The starting design is a 70-residue minibinder that lays its third and fourth helices and its tail against a bacterial HPt domain-containing protein.

Target sequence: MRPSEYRQIIRDHLKSAYLLSDEKIDALLPGFLETLRSHLEDLEHVLNGSDMKAMNRRAGHTIKGALLNLGLKDLAAIALAIEKSCLDRKGRAEHAILVGKLKAEIEKII

Starting design: MKTIEENKKELKKLIKKYIKDPKARKKLLRMLDNPYMLKILIYYAEDAIAAGNDYEKMRKKMLQAVKNYN

Structure prediction before any mutation:
């Protein structure tokens, strides 16, 4: 999806779900995206953690909720798949692929 | 200028005063810990004050936000 399409999806969602004006969206969006970046960073650290399953549940759930609150349903579906990873040897490889995919899409927005 | 904690304290008072439904109230209080929602709820309160204390409009916006919050 193109960067401009993501930004429009977010704007349309914030208008319809939270009744925000364009001016208020412009003021709030930089902070929302910085928070999303922080959630992505937390998610990227899961496979380096001592309790990967607990960290993944927390980080995956958090970024999924953030993406849904921005109206980014397709990206939230990727976050859901990440949250569901079983994190055995094969699951860790799948997790890394999904996080890389999610990161690439989020970077188009930020 | 208000701090994040001052804004939360004021929002808690407004939510308890104007949101009668216990489930919606509980969810709104929980939403104060979400950084996206906190900023939006601050905006609703500030907009109500700027409109001459139109807290009924704030209440309706808060109830809409409850329906859409994940």
């Amino acid at each position: 999806m193109r960067p401009s399409e993501y930004r429009q999806i977010i704007r349309d969602h914030l208008k319809s779900a939270y009744l925000l004006s364009d001016e208020k969206i412009d003021a709030l969006l930089p902070g929302f995206l910085e928070t999303l970046r922080s959630h992505l960073e937390d998610l990227e650290h899961v496979l380096n953690g001592s309790d990967m399953k607990a960290m993944n549940r927390r980080a995956g759930h958090t970024i999924k909720g953030a993406l849904l609150n921005l109206g980014l349903k397709d990206l939230a579906a990727i976050a859901l798949a990440i949250e569901k990873s079983c994190l055995d040897r094969k699951g860790r490889a799948e997790h890394a692929i999904l996080v890389g995919k999610l990161k690439a899409e989020i970077e188009k927005i930020i | 200028m208000k701090t994040i904690e001052e804004n939360k304290k004021e929002l808690k008072k407004l939510i308890k005063k104007y949101i009668k439904d216990p489930k919606a109230r509980k969810k709104l209080l929980r939403m104060l810990d979400n950084p996206y929602m906190l900023k939006i709820l601050i905006y609703y309160a500030e907009d109500a004050i700027a409109a001459g204390n139109d807290y009924e409009k704030m209440r309706k916006k808060m109830l809409q936000a409850v329906k859409n919050y994940n």

All structures and binding effects described here come from computation, and none is an experimental measurement.

On the binder's third helix, Tyr36, Lys39 and Ile40 gather around the target's Phe32, while Tyr43 lies against target Leu20 and Lys24. The target's Tyr18 is surrounded by binder Met37, Ile40, Ala65 and Asn68. Binder Gln64, Asn68 and Tyr44 hydrogen-bond to the target backbone at Ser16, Ala17 and Tyr18, respectively. Every edit is to the binder, and each candidate is compared with the reference, the best design so far.

What does Tyr44Phe/Asn68Phe do, with one edit on each interface helix? Computed binding goes down sharply. Both phenylalanines touch target Tyr18, but neither side chain can hydrogen-bond, and the bonds to the target's Ala17 and Tyr18 disappear. Exposed backbone probably prefers polar partners, though the pair does not show which edit costs more.

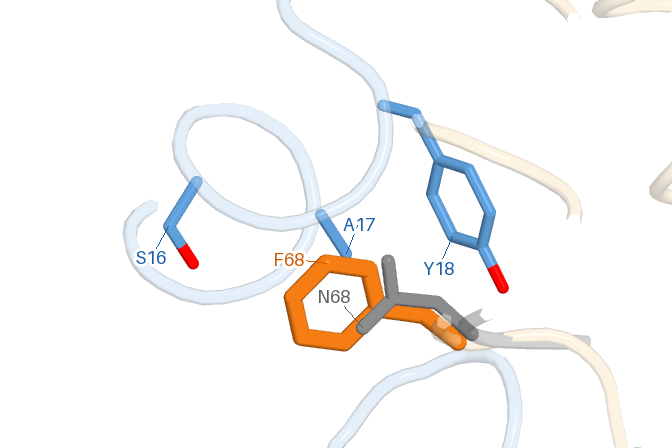
Asn68Phe is shown with the old side chain gray, the new one orange, and target Ser16, Ala17 and Tyr18 blue. In every panel, a dashed line is a polar contact in that particular model; only those that persist from model to model count as bonds in the text.

How does Gln64Glu/Asn70Pro fare? It ranks about the same, so the reference stays. Glutamate keeps the fourth helix's contact with target Leu19 but drops the bond to Ser16. In the tail, proline still rests on target Leu68 but loses a backbone hydrogen bond to target Asn69. Neither bond appears essential.

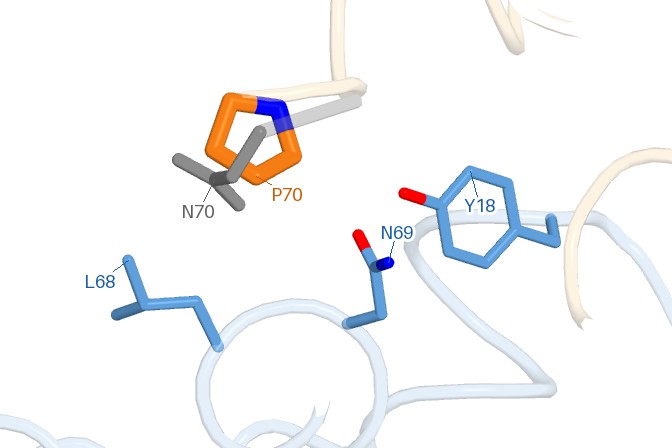
Asn70Pro is shown with target Tyr18, Leu68 and Asn69.

What follows from Gln64Ser/Ala65Leu, at neighboring sites on the fourth helix? The candidate ranks worse. The short serine loses the bond to target Ser16 and only grazes Ala17 and Leu19. Leucine meets target Tyr18 as alanine does, while binder Tyr36 loses touch with target Leu70. The added bulk may shift the binder, but the two effects cannot be separated.

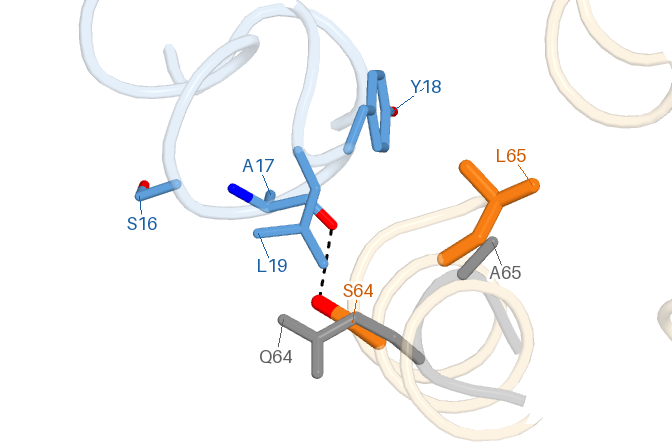
Gln64Ser/Ala65Leu appears beside target Ser16, Ala17, Tyr18 and Leu19.

Where does Tyr43Asp/Gln64Met land? Computed binding is essentially unchanged, and the edits are not kept. Aspartate gives up the ring's contact with target Leu20 but forms a salt bridge with target Lys24, possibly an even trade. Methionine stays against target Leu19 without bonding to Ser16, again suggesting that this bond is dispensable.

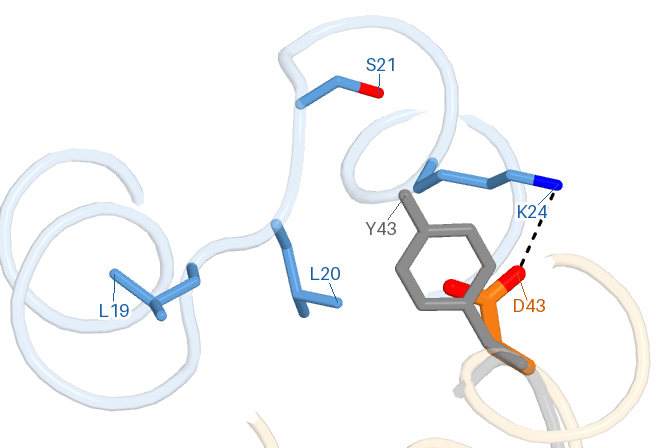
Tyr43Asp is drawn with target Leu19, Leu20, Ser21 and Lys24.

What about Asn68His alone? It ranks roughly level with the reference, which remains in place. Histidine lies against target Ala17 and Tyr18 without asparagine's hydrogen bonds. Those bonds can apparently be spared, at least when the replacement is itself polar.

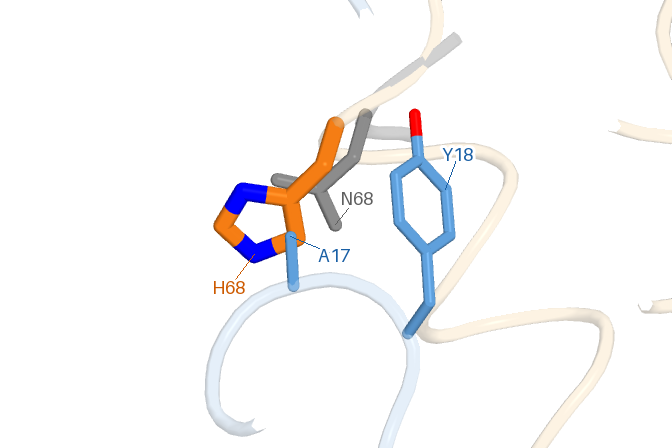
Asn68His is shown beside target Ala17 and Tyr18.

How does the design respond to Tyr44Asp/Asn68Ile? It ranks far worse. Aspartate, much shorter than tyrosine, makes no lasting contact with the target. Isoleucine touches target Ala17 and Tyr18 but offers them no polar group. Binder Gln64 picks up a bond to the backbone of target Ala17, which is evidently too little to compensate.

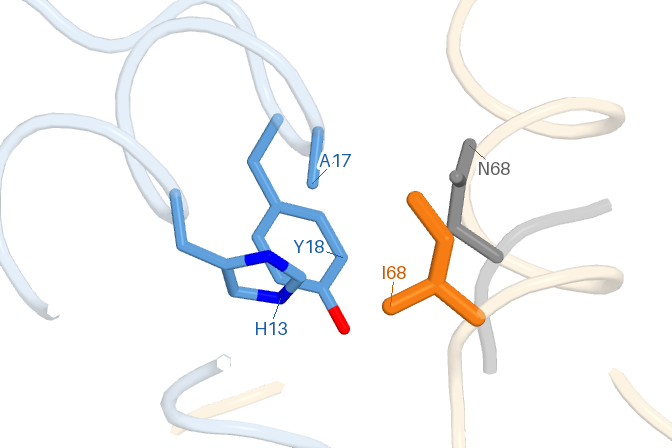
Asn68Ile appears with target His13, Ala17 and Tyr18.

What comes of Lys61Arg/Ala65Leu, both on the fourth helix? Computed binding goes down a long way. Arginine settles on target Leu19, which lysine hardly reaches, and leucine keeps the contact with target Tyr18. As in the earlier candidate with this leucine, binder Tyr36 parts from target Leu70. Crowding at position 65 is plausible, but the contacts do not explain so large a drop.

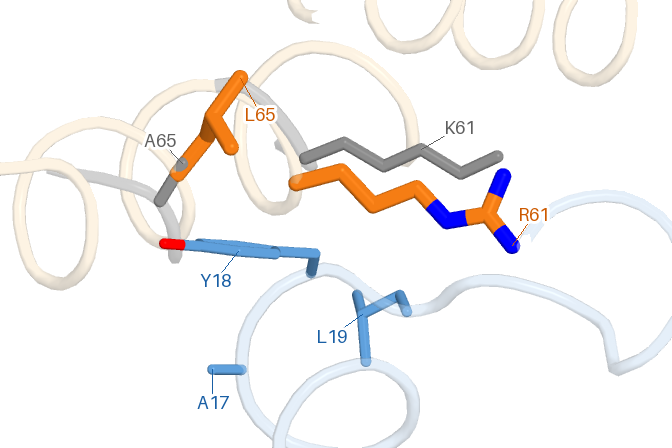
Lys61Arg/Ala65Leu is drawn with target Ala17, Tyr18 and Leu19.

What happens with Tyr36Thr/Asn70Pro? Computed binding goes up, and this candidate becomes the reference. Tyrosine bonds to the backbone of target Phe32 and Leu36 and touches Phe32, Thr35, Ala66 and Leu70, whereas threonine keeps only the Phe32 contact. Proline rests against target Leu68 and Asn69 without the former backbone bond. The contacts offer no clear reason for the gain.

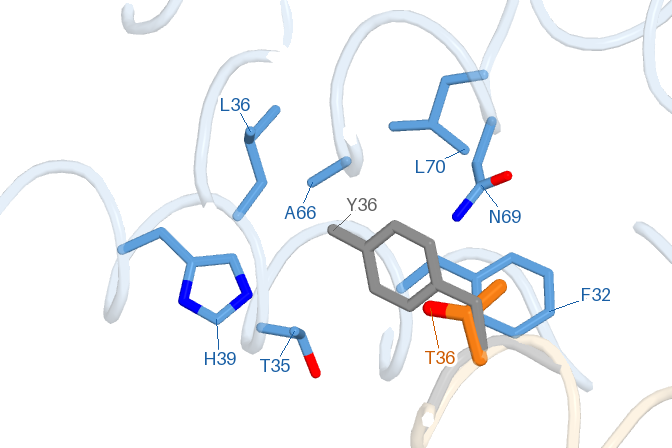
Tyr36Thr is shown among target Phe32, Thr35, Leu36, His39, Ala66, Asn69 and Leu70.

What does Thr36Tyr do while the binder keeps Pro70? It ranks worse, so threonine stays. The ring regains its bond to the backbone of target Phe32 and its contacts with Thr35, Ala66 and Leu70. This single edit shows that threonine is favored in this setting despite touching less, perhaps because fitting the ring carries a cost elsewhere.

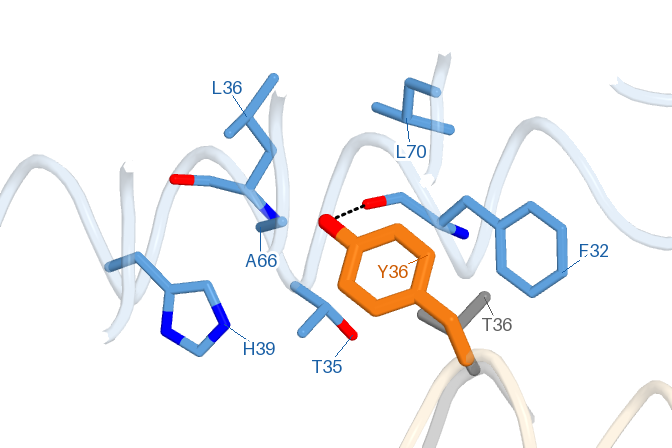
Thr36Tyr is shown among target Phe32, Thr35, Leu36, His39, Ala66 and Leu70.

How does Met37Tyr/Ile40Met, on the third helix, compare? Computed binding goes down. Tyrosine keeps target Tyr18, adds Phe32 and bonds to Asn69, while the new methionine exchanges target Phe32 for Leu28. Binder Thr36 and Gln64 gain contacts, but binder Lys39 leaves target Phe32 and the tail loses packing against target Leu68 and Asn69. The rearrangement seems to cost more than it returns.

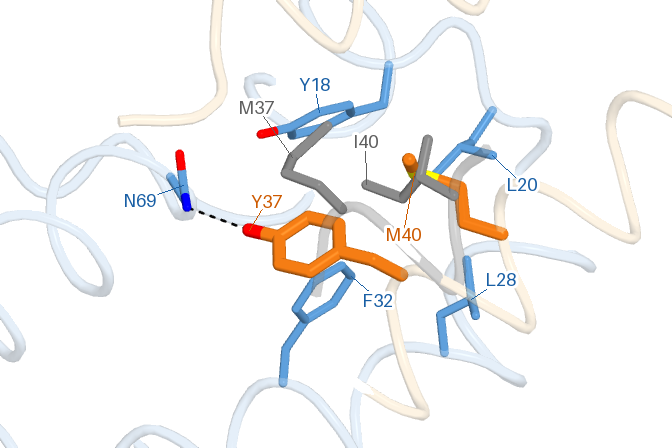
Met37Tyr/Ile40Met appears with target Tyr18, Leu20, Leu28, Phe32 and Asn69.

What is the effect of Asn68Ile by itself? The candidate ranks far worse. Isoleucine sits against target Ala17 and Tyr18 and loses the bond to the Ala17 backbone. Histidine loses that bond without penalty, so the likelier problem is a greasy, branched side chain pressed close to polar backbone.

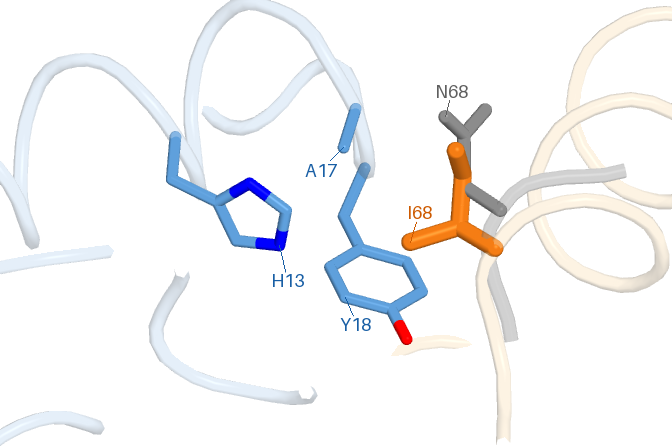
Asn68Ile is drawn beside target His13, Ala17 and Tyr18.

Where does Asn34Asp, in the loop before the third helix, leave the design? It ranks better and is carried forward as the reference. Asparagine only brushes target Asn69, whereas aspartate hydrogen-bonds to it. The two are nearly the same size, so the gain probably comes from the carboxylate being a stronger hydrogen-bond acceptor.

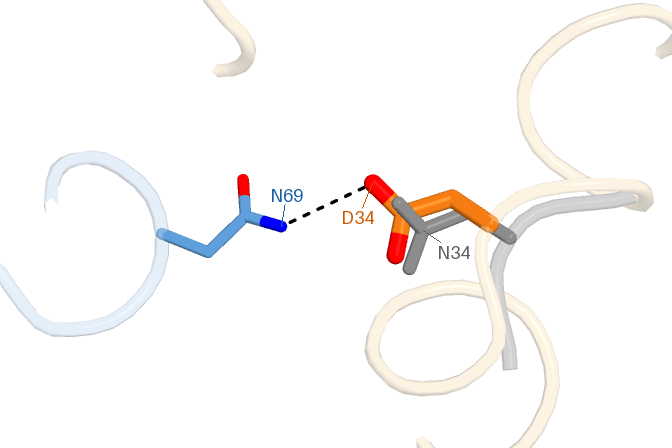
Asn34Asp is shown next to target Asn69.

What results from Asp47Thr/Ala65Tyr? Computed binding goes down steeply, and the binder cannot be placed reliably on the target. In the reference, Asp47 on the third helix has no stable partner, while Ala65 sits against target Tyr18. A large ring may not fit where a methyl group does, but there are no trustworthy new contacts to confirm this.

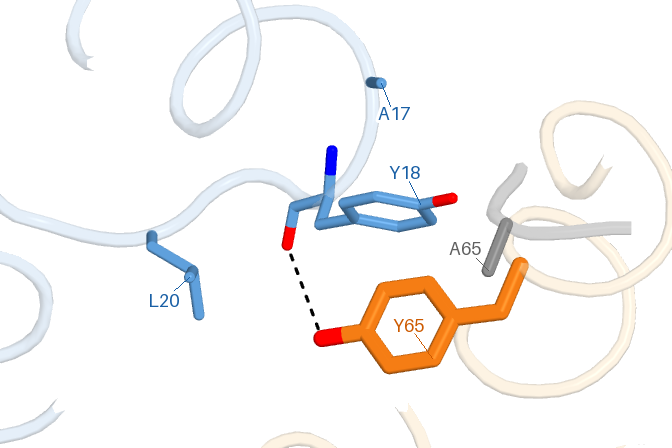
Ala65Tyr appears with target Ala17, Tyr18 and Leu20.

How does Tyr44Ile fare on its own? It ranks far worse than the reference. Tyrosine hydrogen-bonds to the backbone of target Tyr18, a residue that isoleucine scarcely reaches. The position seems to need both length and a hydrogen-bond donor, a combination that phenylalanine and aspartate also lack.

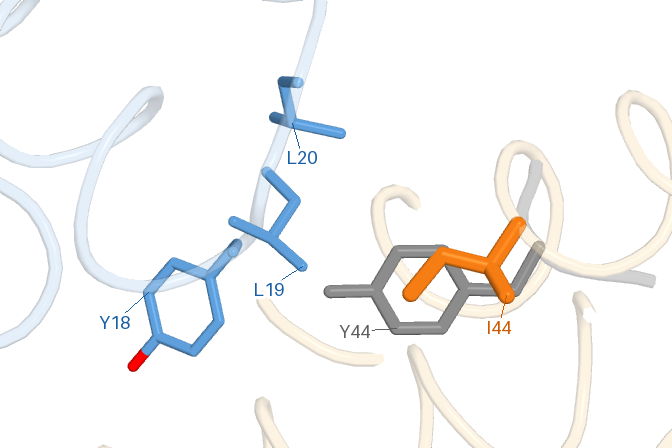
Tyr44Ile is drawn with target Tyr18, Leu19 and Leu20.

What does Asp34Gly do in the loop? Computed binding goes down, and aspartate stays. With no side chain, glycine loses the bond to target Asn69 and finds no steady contact in its place. This supports a role for that bond, although a more flexible loop could also contribute.

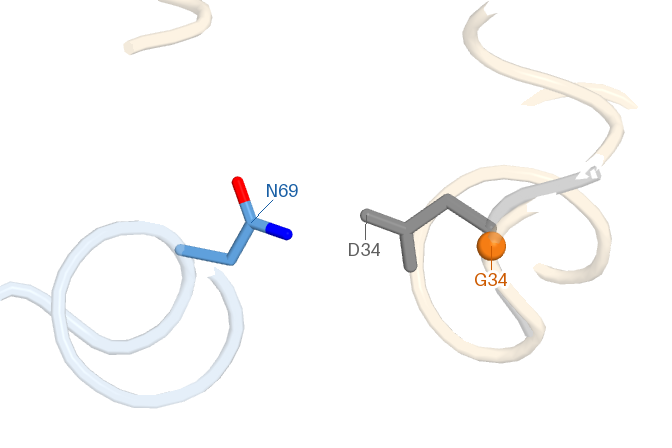
Asp34Gly is shown next to target Asn69.

What if Tyr44Ile/Tyr69Leu changes the third helix and the tail together? The candidate ranks far worse, and its modelled placement is too uncertain to interpret. Binder Tyr69 only skims target Tyr18 and Asn69 in the reference. Tyr44Ile is already very costly alone, so little can be concluded about the leucine.

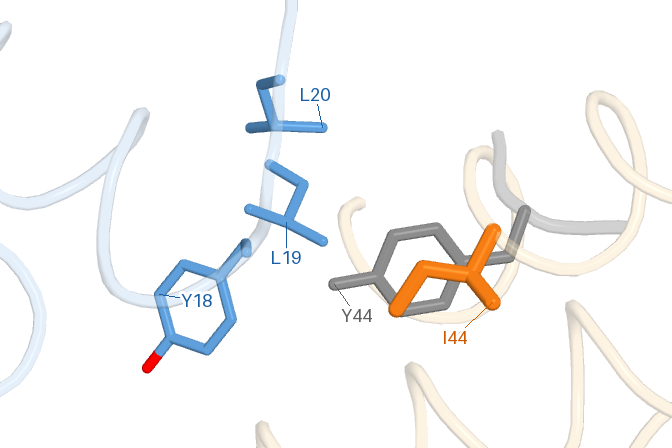
Tyr44Ile appears beside target Tyr18, Leu19 and Leu20.

How does Thr36Tyr/Tyr43Ile, two turns apart on the third helix, turn out? Computed binding goes up, making this the new reference. Where threonine touches only target Phe32, tyrosine bonds to the backbone of Phe32 and Leu36 and also reaches Thr35, Ala66, Asn69 and Leu70. Isoleucine keeps target Lys24 and adds Leu28, which binder Lys39 now meets too. Since Thr36Tyr alone ranks worse in an earlier reference, the ring's value seems to depend on its neighbors, with binder Ile43, Asp34 or both perhaps helping it settle.

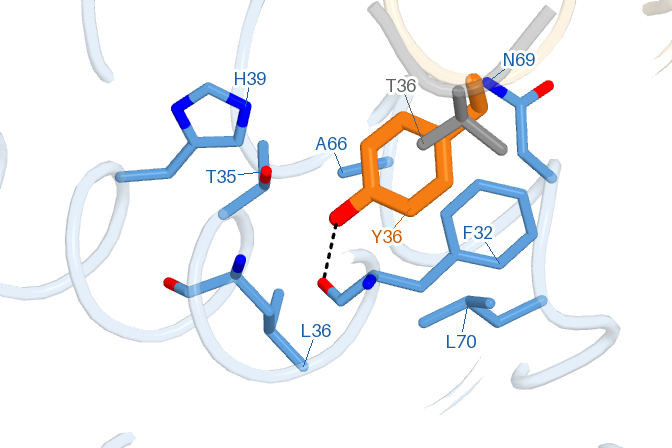
Thr36Tyr is shown among target Phe32, Thr35, Leu36, His39, Ala66, Asn69 and Leu70.

That candidate is the best of the series. It differs from the start by Asn34Asp/Tyr43Ile/Asn70Pro and ranks far better. Its interface is predicted with confidence and includes a salt bridge from binder Asp47 to target Lys24.

Final design: MKTIEENKKELKKLIKKYIKDPKARKKLLRMLDDPYMLKILIIYAEDAIAAGNDYEKMRKKMLQAVKNYP

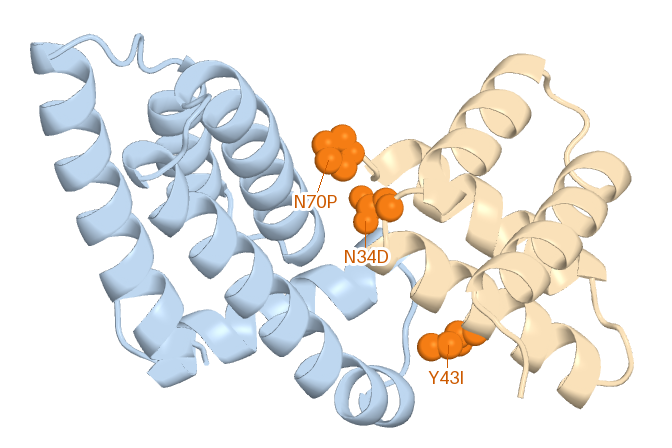
The whole final complex shows the target in pale blue and the binder in pale orange, with side chains that differ from the start as orange spheres.

The predictions favor a binder that meets the target's backbone at Ala17 and Tyr18 with polar side chains. That means tyrosine at binder position 44 and asparagine at 68, where histidine is tolerated. Isoleucine at either site sharply lowers computed binding. Around target Tyr18 and Phe32, they favor keeping the binder's hydrophobic Met37 and Ile40 and its small Ala65. Every candidate that enlarges position 65 ranks worse, though always alongside another edit.

They also favor aspartate at binder position 34 as a partner for target Asn69, and tyrosine at 36 together with isoleucine at 43 along the target surface bearing Leu28 and Phe32. With binder Tyr43 and Asn34 still in place, threonine ranks better at 36. Binder positions 64 and 70 appear more forgiving, since side chains that keep their packing on target Leu19 and Leu68 can give up a hydrogen bond at little predicted cost.